User: The target is a Tsi6 domain-containing protein from Bacteroidota, and the binder is a nanobody.
Target sequence: MNYKEVNTKKEYNNLLNELSIESKILAVKYPEISIYKSIYNQIGDIQSMIHNNIKLSENDIYKKYSIGAIAVKNFDCEKDIFGRKLQDLFGALFEYWNMPES
Starting template: QVQLQESGGGLVQAGGSLRLSCAASGQTDSIYAMGWFRQAPGKEREFVALIKLRSGIAYYADSVQGRFTISRDNAETTVYLQMNSLKPEDTAVYYCAASRGYPGRRPQFWGYWGQGTQVTVSS

Computed backbone of the complex, before any changes:
């Protein structure tokens, strides 16, 4: 899988928007699979946290968001682009406030 | 499959410098990041530094910021940790790690690990 880095706040927010749409589609299509709704809700919460300029500690991010664990537990992130995007969204969150705007 | 080979550990006096190396081999073309963790006796493995291989952007733990520098070679499959102004509290086994996705700073998100190399800083 060719990988594109998330290096700016603009790129991070684009990834958030992309995954918000994708996870909502999956939650509607597979309502019996609760992780899709969980992912969708967590992405919305991340968007709200960023909008409100709330800078969580590393430990608080791990306590509040399970997207990284969901990605590695439920997807083959080497082959599944949705899972890889989730892992990247979670990992890049730790550096978001230090990223340039664009 | 990725294999990591560390080198450069040893004994050094406080204030001194050491340079650690980590060479990755195998299916290295999709590695997103490489980094260093360390583990002192009786403590948990802690993050030291990471570098994104394609961009070269690096991040450091607060405890080593300004003293340690992570870098990569032109092949993007070997990384180095230059450790300057070493202190006795830097004594630990240093582990190289690699990840195919963005791993964050906790060990559980890193998929590949070296065997570790001992760094001992004497006073």
């Amino acid at each position: 899988m060719n990988y594109k880095e998330v290096n700016t706040k603009k790129e991070y927010n684009n990834l958030l928007n992309e995954l918000s749409i994708e996870s909502k589609i999956l939650a509607v299509k597979y309502p019996e699979i609760s992780i899709y709704k969980s992912i969708y809700n967590q992405i919305g919460d991340i968007q709200s946290m960023i909008h409100n300029n709330i800078k969580l500690s590393e430990n608080d991010i791990y306590k509040k968001y399970s997207i990284g664990a969901i990605a590695v537990k439920n997807f083959d992130c080497e082959k599944d682009i949705f899972g890889r995007k989730l892992q990247d969204l979670f990992g890049a969150l730790f550096e978001y406030w230090n990223m340039p705007e664009s | 499959q990725v294999q990591l080979q560390e080198s450069g550990g040893g004994l050094v006096q406080a204030g001194g410098s050491l340079r650690l190396s980590c060479a990755a081999s195998g299916q290295t073309d999709s590695i997103y990041a490489m980094g260093w963790f360390r583990q002192a006796p009786g403590k948990e493995r802690e993050f030291v530094a990471l570098i994104k291989l394609r961009s070269g952007i690096a991040y450091y733990a607060d405890s080593v910021q300004g003293r340690f520098t992570i870098s990569r070679d032109n092949a993007e499959t070997t990384v180095y940790l230059q450790m300057n102004s070493l202190k006795p509290e830097d004594t630990a086994v240093y582990y190289c790690a690699a990840s195919r996705g963005y791993p964050g700073r906790r060990p559980q998100f890193w998929g590949y690990w070296g065997q570790g190399t001992q760094v001992t800083v004497s006073s």
Everything discussed here, structures and outcomes alike, is computed; none of it comes from an assay. Residues are numbered sequentially along each chain. Would G101A, in the binder's CDR3, strengthen how the binder grips the target?

Reply: No, predicted binding stays roughly where it was, so the template is unchanged. The model finds no dependable placement for the template, so there is no trustworthy "before" at G101. In the mutant, A101 rests against R84 and Q87 on a target helix. A methyl group adds only a little surface, which may be why so little changes.

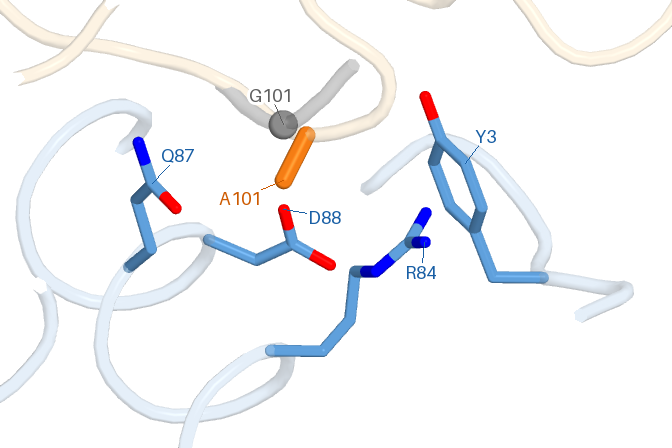
G101A, with the old side chain in gray, the new one in orange and target residues Y3, R84, Q87 and D88 in blue. The close-ups each come from a single predicted structure, whose polar contacts are dashed; the discussion ignores those that don't recur across predictions.

User: Would Y32P in CDR1, combined with Y102I, R105G and R106S in CDR3, be a step backward for this binder?

Reply: Yes, predicted binding worsens, and the template stays. Neither version has a placement reliable enough to assign contacts. The mutant gives up two aromatic rings and two positive charges, so it has fewer ways to hold a protein surface. That is only an inference, and the four mutations can't be separated.

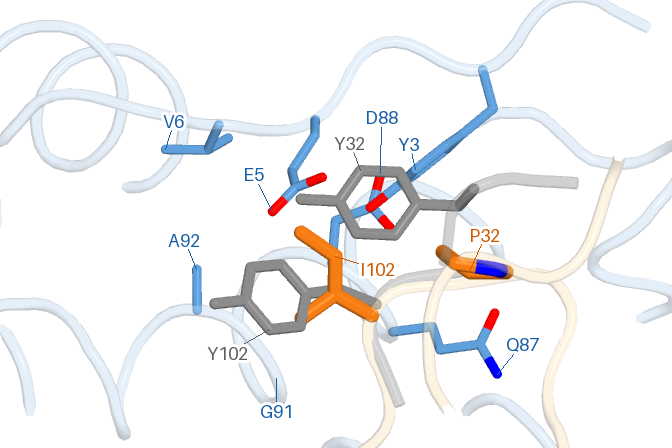
Y32P and Y102I, with target residues Y3, E5, V6, Q87, D88, G91 and A92.

User: What does the set Y32I (CDR1), S55K (CDR2), R100Q and G101D (both CDR3) do to binding?

Reply: It weakens binding, according to the prediction, so the template carries on unchanged. Again there are no dependable contacts before or after. The set moves charge around, adding a positive one at 55, removing one at 100 and placing a negative one at 101, but nothing shows which change matters.

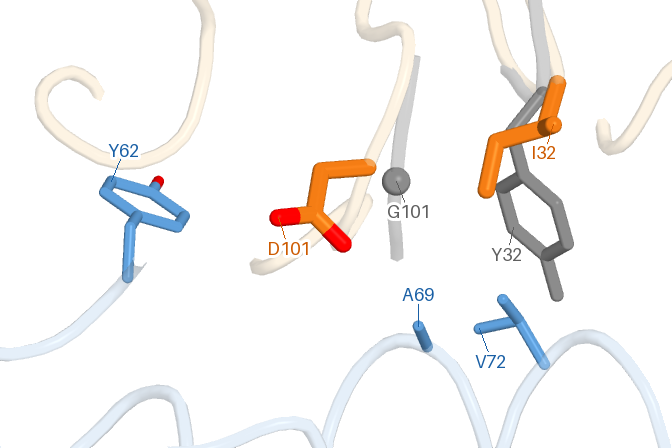
Y32I and G101D, with the old binder laid onto the new pose and target residues Y62, A69 and V72.

User: Would K52M, R54L and I57L in CDR2, together with Y102S in CDR3, strengthen how the binder grips the target?

Reply: No, the grip is predicted to weaken, and the template stays. With no reliable placement on either side, contacts can't explain it. The mutant loses two positive charges and an aromatic ring, any of which might have been useful, while I57L merely swaps one greasy side chain for another.

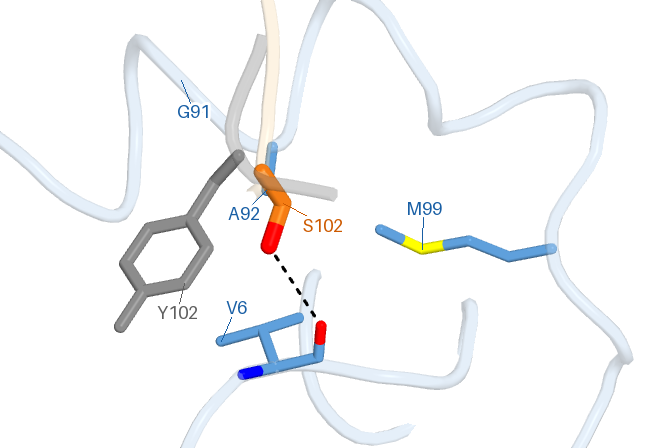
Y102S, with the old binder laid onto the new pose and target residues V6, G91, A92 and M99.

User: Would S55Y, a single mutation in CDR2, be a step backward for this binder?

Reply: Yes, binding is predicted to worsen, and the template is kept. Here one mutation alone accounts for the drop. Tyrosine is much bulkier than serine, so crowding is a possible cause, but without a trustworthy pose for either version it remains a guess.

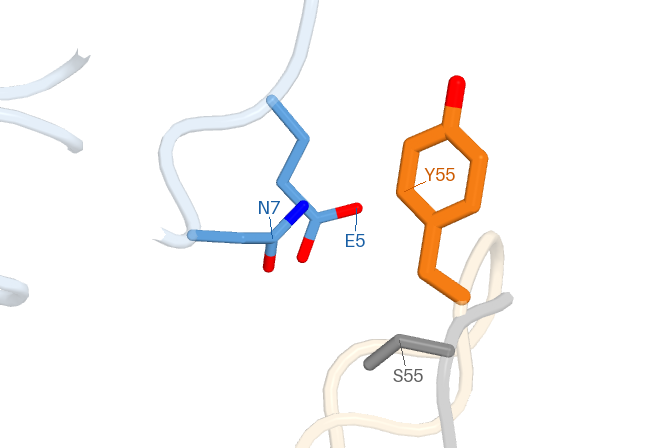
S55Y, with target residues E5 and N7.

User: What does the set Y32D (CDR1), K52R (CDR2), Y102W and G104P (both CDR3) do to binding?

Reply: It strengthens binding by a large margin in the prediction, and all four mutations enter the template. A well-defined interface now appears. R52 forms a salt bridge with E5 in a target loop. W102 lies against D88, G91, A92, E95 and M99, and its backbone hydrogen-bonds to D88. P104 meets Y62, F90, G91 and F94. D32 is mixed: it pairs with R84 but sits near the like-charged E5. The broad, greasy contacts in CDR3 plausibly help, though no single mutation can claim the gain.

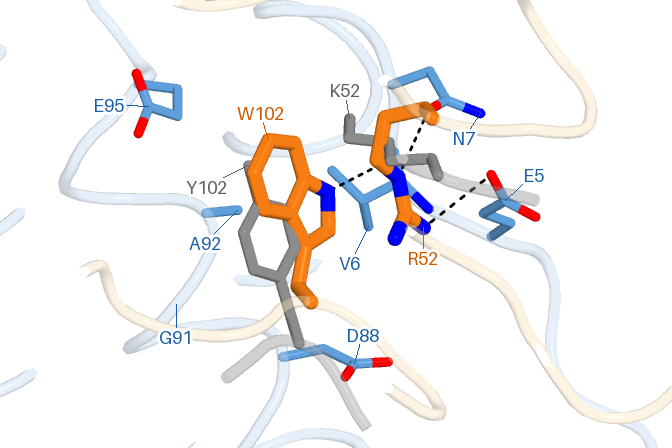
Y102W and K52R, with target residues E5, V6, N7, D88, G91, A92 and E95.

User: On this new template, would Y59N in CDR2 strengthen how the binder grips the target?

Reply: No, it weakens the predicted grip severely, so Y59 stays. Y59 lies against E95, N98 and M99, at the end of a helix and the loop after it. N59 keeps only E95, now with a hydrogen bond. I57 also loses P100, and W102 no longer packs against D88. Asparagine is smaller and has no ring, so it probably can't cover the same surface.

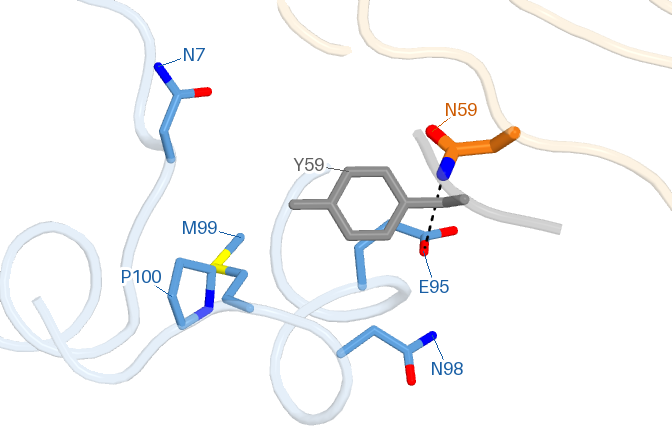
Y59N, with target residues N7, E95, N98, M99 and P100.

User: Would R52T, also in CDR2, be a step backward for this binder?

Reply: Yes, predicted binding becomes far worse, and R52 remains in the template. R52 has a salt bridge with E5; T52 comes with no dependable placement at all. Threonine carries no charge, so it can't replace that pairing, which is the likeliest reason for the loss.

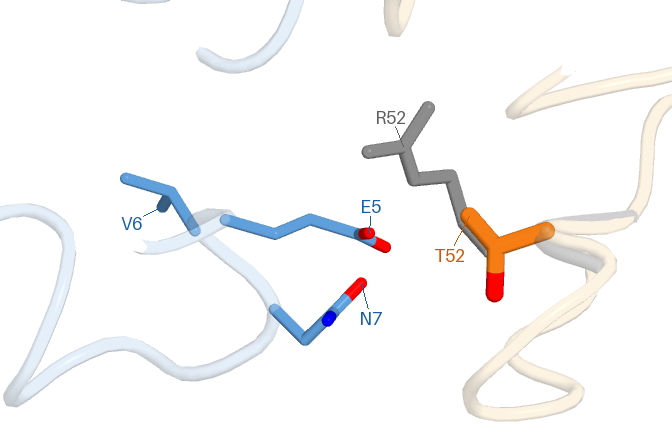
R52T, with the mutant laid onto the template's pose and target residues E5, V6 and N7.

User: What does W102V in CDR3 do to binding?

Reply: It weakens binding greatly in the model, so the template keeps W102. The tryptophan touches D88, G91, A92, E95 and M99, and its backbone hydrogen-bonds to D88. With valine, no reliable pose remains. Valine is far smaller and not aromatic, so it likely leaves much of that patch uncovered.

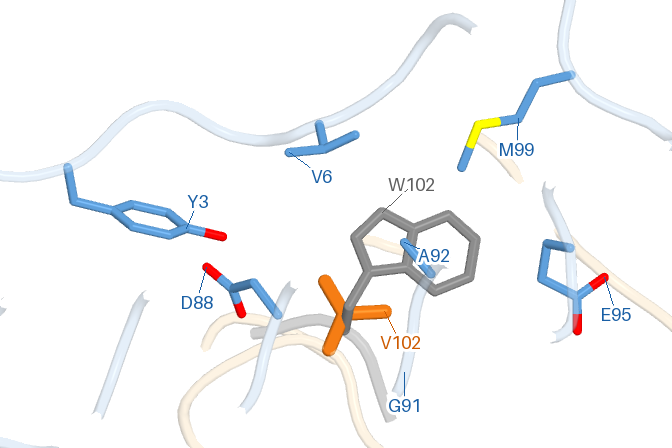
W102V, with target residues Y3, V6, D88, G91, A92, E95 and M99.

User: Would a larger greasy side chain at the same position, W102L, strengthen how the binder grips the target?

Reply: No, the predicted grip is again far weaker, and W102 stays. The same tryptophan contacts are at stake, and leucine doesn't yield a dependable pose either. Leucine is greasy but still smaller than tryptophan and lacks its flat ring system, which suggests that greasiness alone isn't enough here.

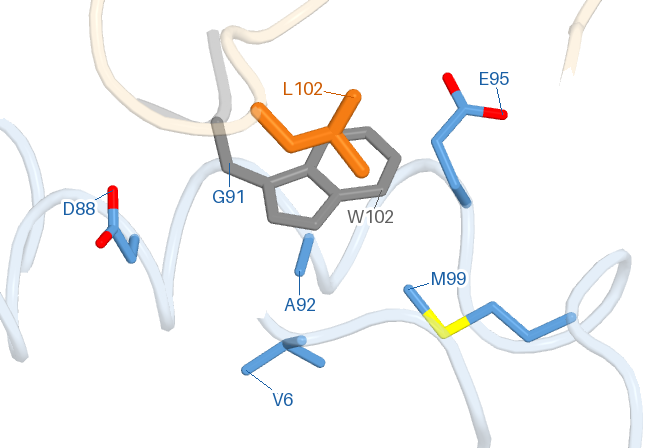
W102L, with target residues V6, D88, G91, A92, E95 and M99.

User: Would P103A, next door in CDR3, be a step backward for this binder?

Reply: Yes, binding is predicted to be far worse, and P103 is retained. Its direct contacts don't explain this: proline and alanine both only graze G91. The differences lie in CDR2, where I57 loses P100 and Y59 loses N98 and M99, while R52 gains a hydrogen bond to the backbone of V6. Proline is more rigid than alanine, so loop shape may matter, but that is an inference.

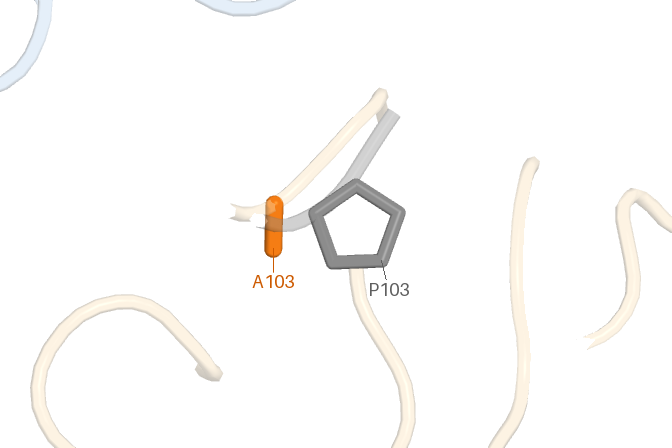
P103A, with no target residue close enough to be drawn.

User: What does the set R52K (CDR2), W102D, R106E and F109V (all CDR3) do to binding?

Reply: It weakens binding drastically in the prediction, so none of the four is adopted. In the template, R52 pairs with E5 and W102 covers its helix patch. R106 packs on Y62, hydrogen-bonds to N59 and makes a backbone hydrogen bond to Y62, which F109 also touches. The mutant has no dependable pose. W102D would put a negative charge near D88 and E95, a poor match, but the shares of blame can't be divided.

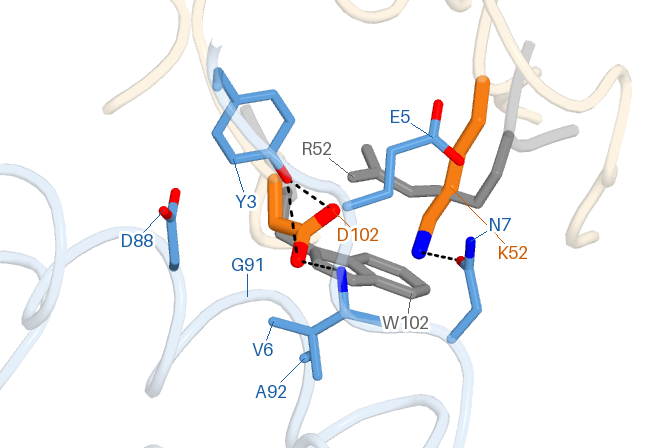
W102D and R52K, with target residues Y3, E5, V6, N7, D88, G91 and A92.

User: Would R52S, alone in CDR2, strengthen how the binder grips the target?

Reply: No, it leaves the predicted grip far weaker, and the template holds on to R52. The salt bridge with E5 is what the template has here, and the serine mutant has no reliable pose. Like threonine, serine is small and uncharged, so it can't answer E5's negative charge.

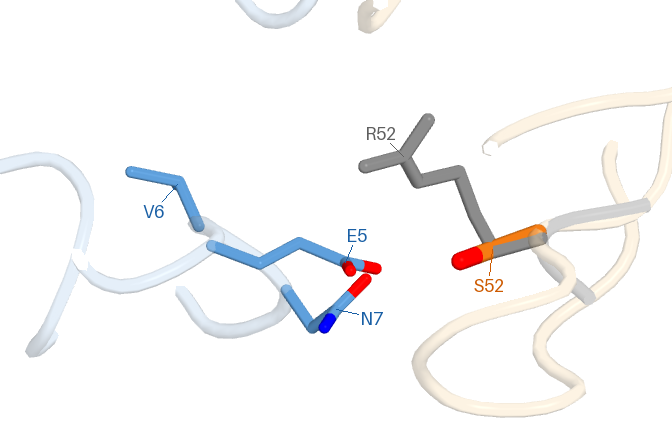
R52S, with the mutant laid onto the template's pose and target residues E5, V6 and N7.

User: Would R54T, S55T and Y59E in CDR2, with R105Q in CDR3, be a step backward for this binder?

Reply: Yes, predicted binding is far worse, and the template is unchanged. R54 and S55 make only slight contact with E5 and N7. Y59 covers E95, N98 and M99, while R105 forms salt bridges with E58 and E95. No dependable pose survives. Y59E adds a negative charge near E95 just as R105Q removes a positive one, a plausible but unisolated cause.

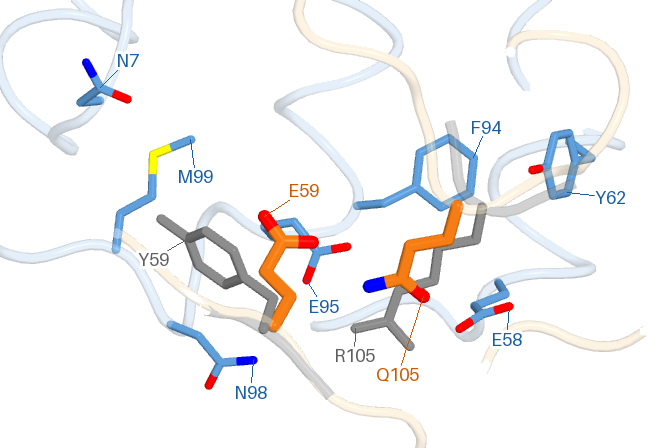
Y59E and R105Q, with the mutant laid onto the template's pose and target residues N7, E58, Y62, F94, E95, N98 and M99.

User: What does the set I57Q and Y59G (CDR2), W102I and R106Y (CDR3) do to binding?

Reply: It weakens binding by a wide margin in the prediction, and the template stays. I57 sits on P100, Y59 on E95, N98 and M99, W102 on its helix patch, and R106 on N59 and Y62. The mutant has no trustworthy placement. Two aromatic side chains disappear at once, which probably costs contact area, though the set doesn't show which loss dominates.

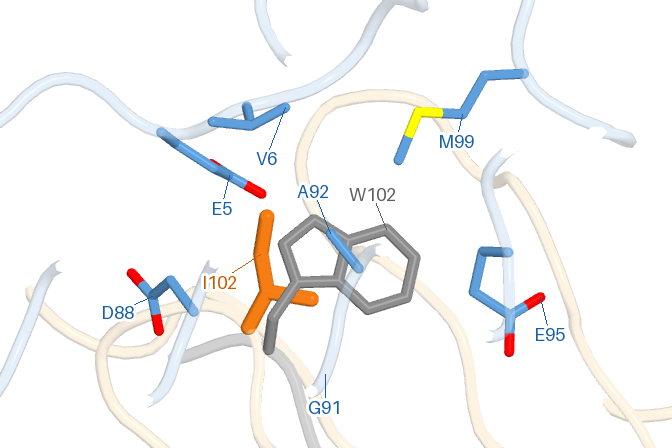
W102I, with target residues E5, V6, D88, G91, A92, E95 and M99.

User: Would G111S, near the end of CDR3, strengthen how the binder grips the target?

Reply: Yes, it is predicted to strengthen binding, and S111 joins the template. The contacts don't explain why. Neither glycine nor serine touches the target steadily. Elsewhere D32 loses its salt bridge with R84, R106 its hydrogen bond to N59 and F109 its packing on Y62, while R100 moves close to the like-charged R84.

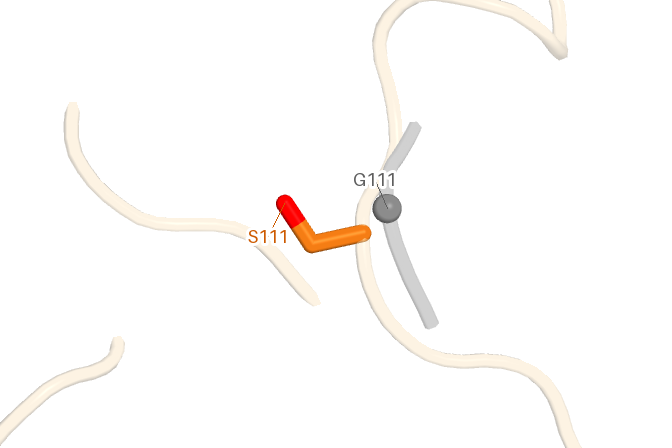
G111S, with no target residue close enough to be drawn.

User: With S111 in place, would G101H in CDR3 be a step backward for this binder?

Reply: No, a step forward in the prediction, and H101 enters the template. G101 only skims R84 and D88, whereas H101 packs against R84 and Q87 and hydrogen-bonds to Q87. R52 also gains hydrogen bonds to N7 and the backbone of V6, I57 reaches N7, and R100 no longer crowds R84. One contact goes: W102's hydrogen bond to the backbone of V6. Histidine offers a polar ring where glycine has no side chain, which likely suits Q87.

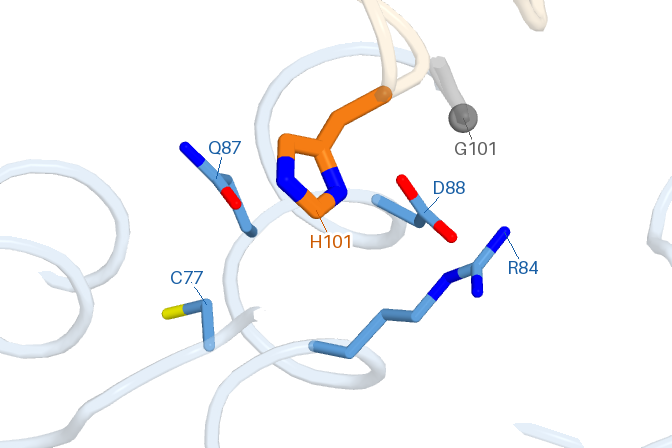
G101H, with target residues C77, R84, Q87 and D88.

User: What does the set R52K (CDR2), H101G, W102Y and P104G (all CDR3) do to binding?

Reply: It weakens binding heavily in the model, so the template is kept. The pose shifts. K52 still touches E5 and keeps its hydrogen bonds to N7 and the backbone of V6, but the salt bridge is gone. G101 loses the Q87 hydrogen bond. Y102 keeps the backbone bond to D88 and gains a hydrogen bond to E95, yet no longer packs on V6, D88 or M99. G104 merely grazes G91, losing Y62, F90 and F94. Less side-chain surface in CDR3 is a likely factor, with no one mutation singled out.

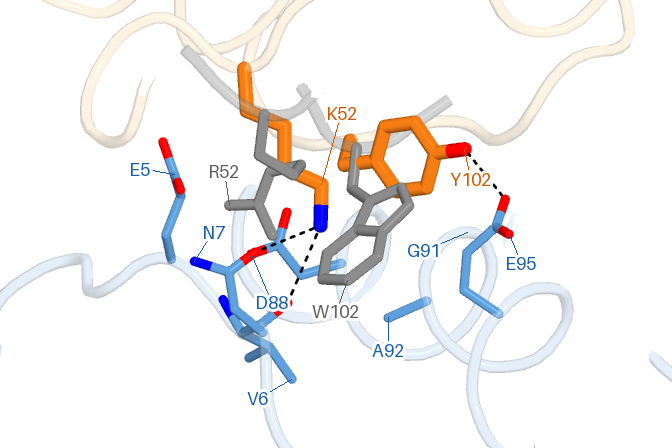
W102Y and R52K, with target residues E5, V6, N7, D88, G91, A92 and E95.

User: Would D29S (CDR1), R52K (CDR2), H101G and P103V (both CDR3) strengthen how the binder grips the target?

Reply: No, the predicted grip is far weaker, and the template stands. D29 has no steady contact to lose, and P103 barely meets G91. R52 and H101 have more at stake: the first holds E5, V6 and N7, the second R84 and Q87. The mutant has no dependable pose. Losing histidine's polar ring may contribute, but the set can't separate the causes.

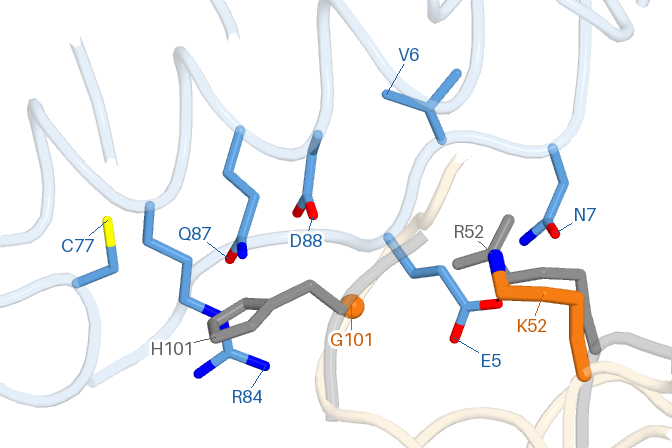
R52K and H101G, with target residues E5, V6, N7, C77, R84, Q87 and D88.

User: Which design comes out best overall, and what does this target want from a binder?

Reply: The best is the template as it now stands, carrying Y32D, K52R, G101H, Y102W, G104P and G111S, and it is predicted to bind far better than the starting sequence.
Final sequence: QVQLQESGGGLVQAGGSLRLSCAASGQTDSIDAMGWFRQAPGKEREFVALIRLRSGIAYYADSVQGRFTISRDNAETTVYLQMNSLKPEDTAVYYCAASRHWPPRRPQFWSYWGQGTQVTVSS

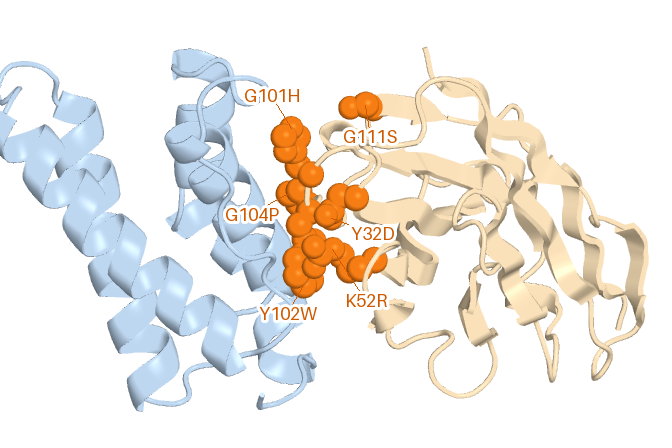
The whole final complex, with the target in pale blue, the binder in pale orange and the side chains that differ from the start as orange spheres.

The predictions favor a large aromatic side chain at 102, over the helix patch around D88, G91, A92 and E95. Tryptophan is the best seen; valine and leucine each fail alone, and tyrosine fails only in company. Position 59 also favors an aromatic: tyrosine covers E95, N98 and M99, and asparagine doesn't suffice.

At 52, the predictions favor arginine facing E5. Small uncharged replacements lose heavily; lysine appears only in losing sets, so its own effect is unknown. R105, facing E58 and E95, fits the same charge logic but is never tested alone. Adding negative charge near these acidic residues looks unwise, and D32, close to E5, may be a compromise rather than an asset.

At 101, histidine is favored for reaching R84 and Q87. Proline at 103 seems worth keeping despite its slight contact, and proline at 104 meets a greasy patch of Y62, F90 and F94, though its own contribution isn't isolated. Position 55 seems to prefer a small side chain, since tyrosine there does worse on the starting template. I57, R106 and F109 also touch the target, but they change only within losing sets, so keeping them is the cautious choice. Serine at 111 is favored too, for reasons the contacts don't reveal.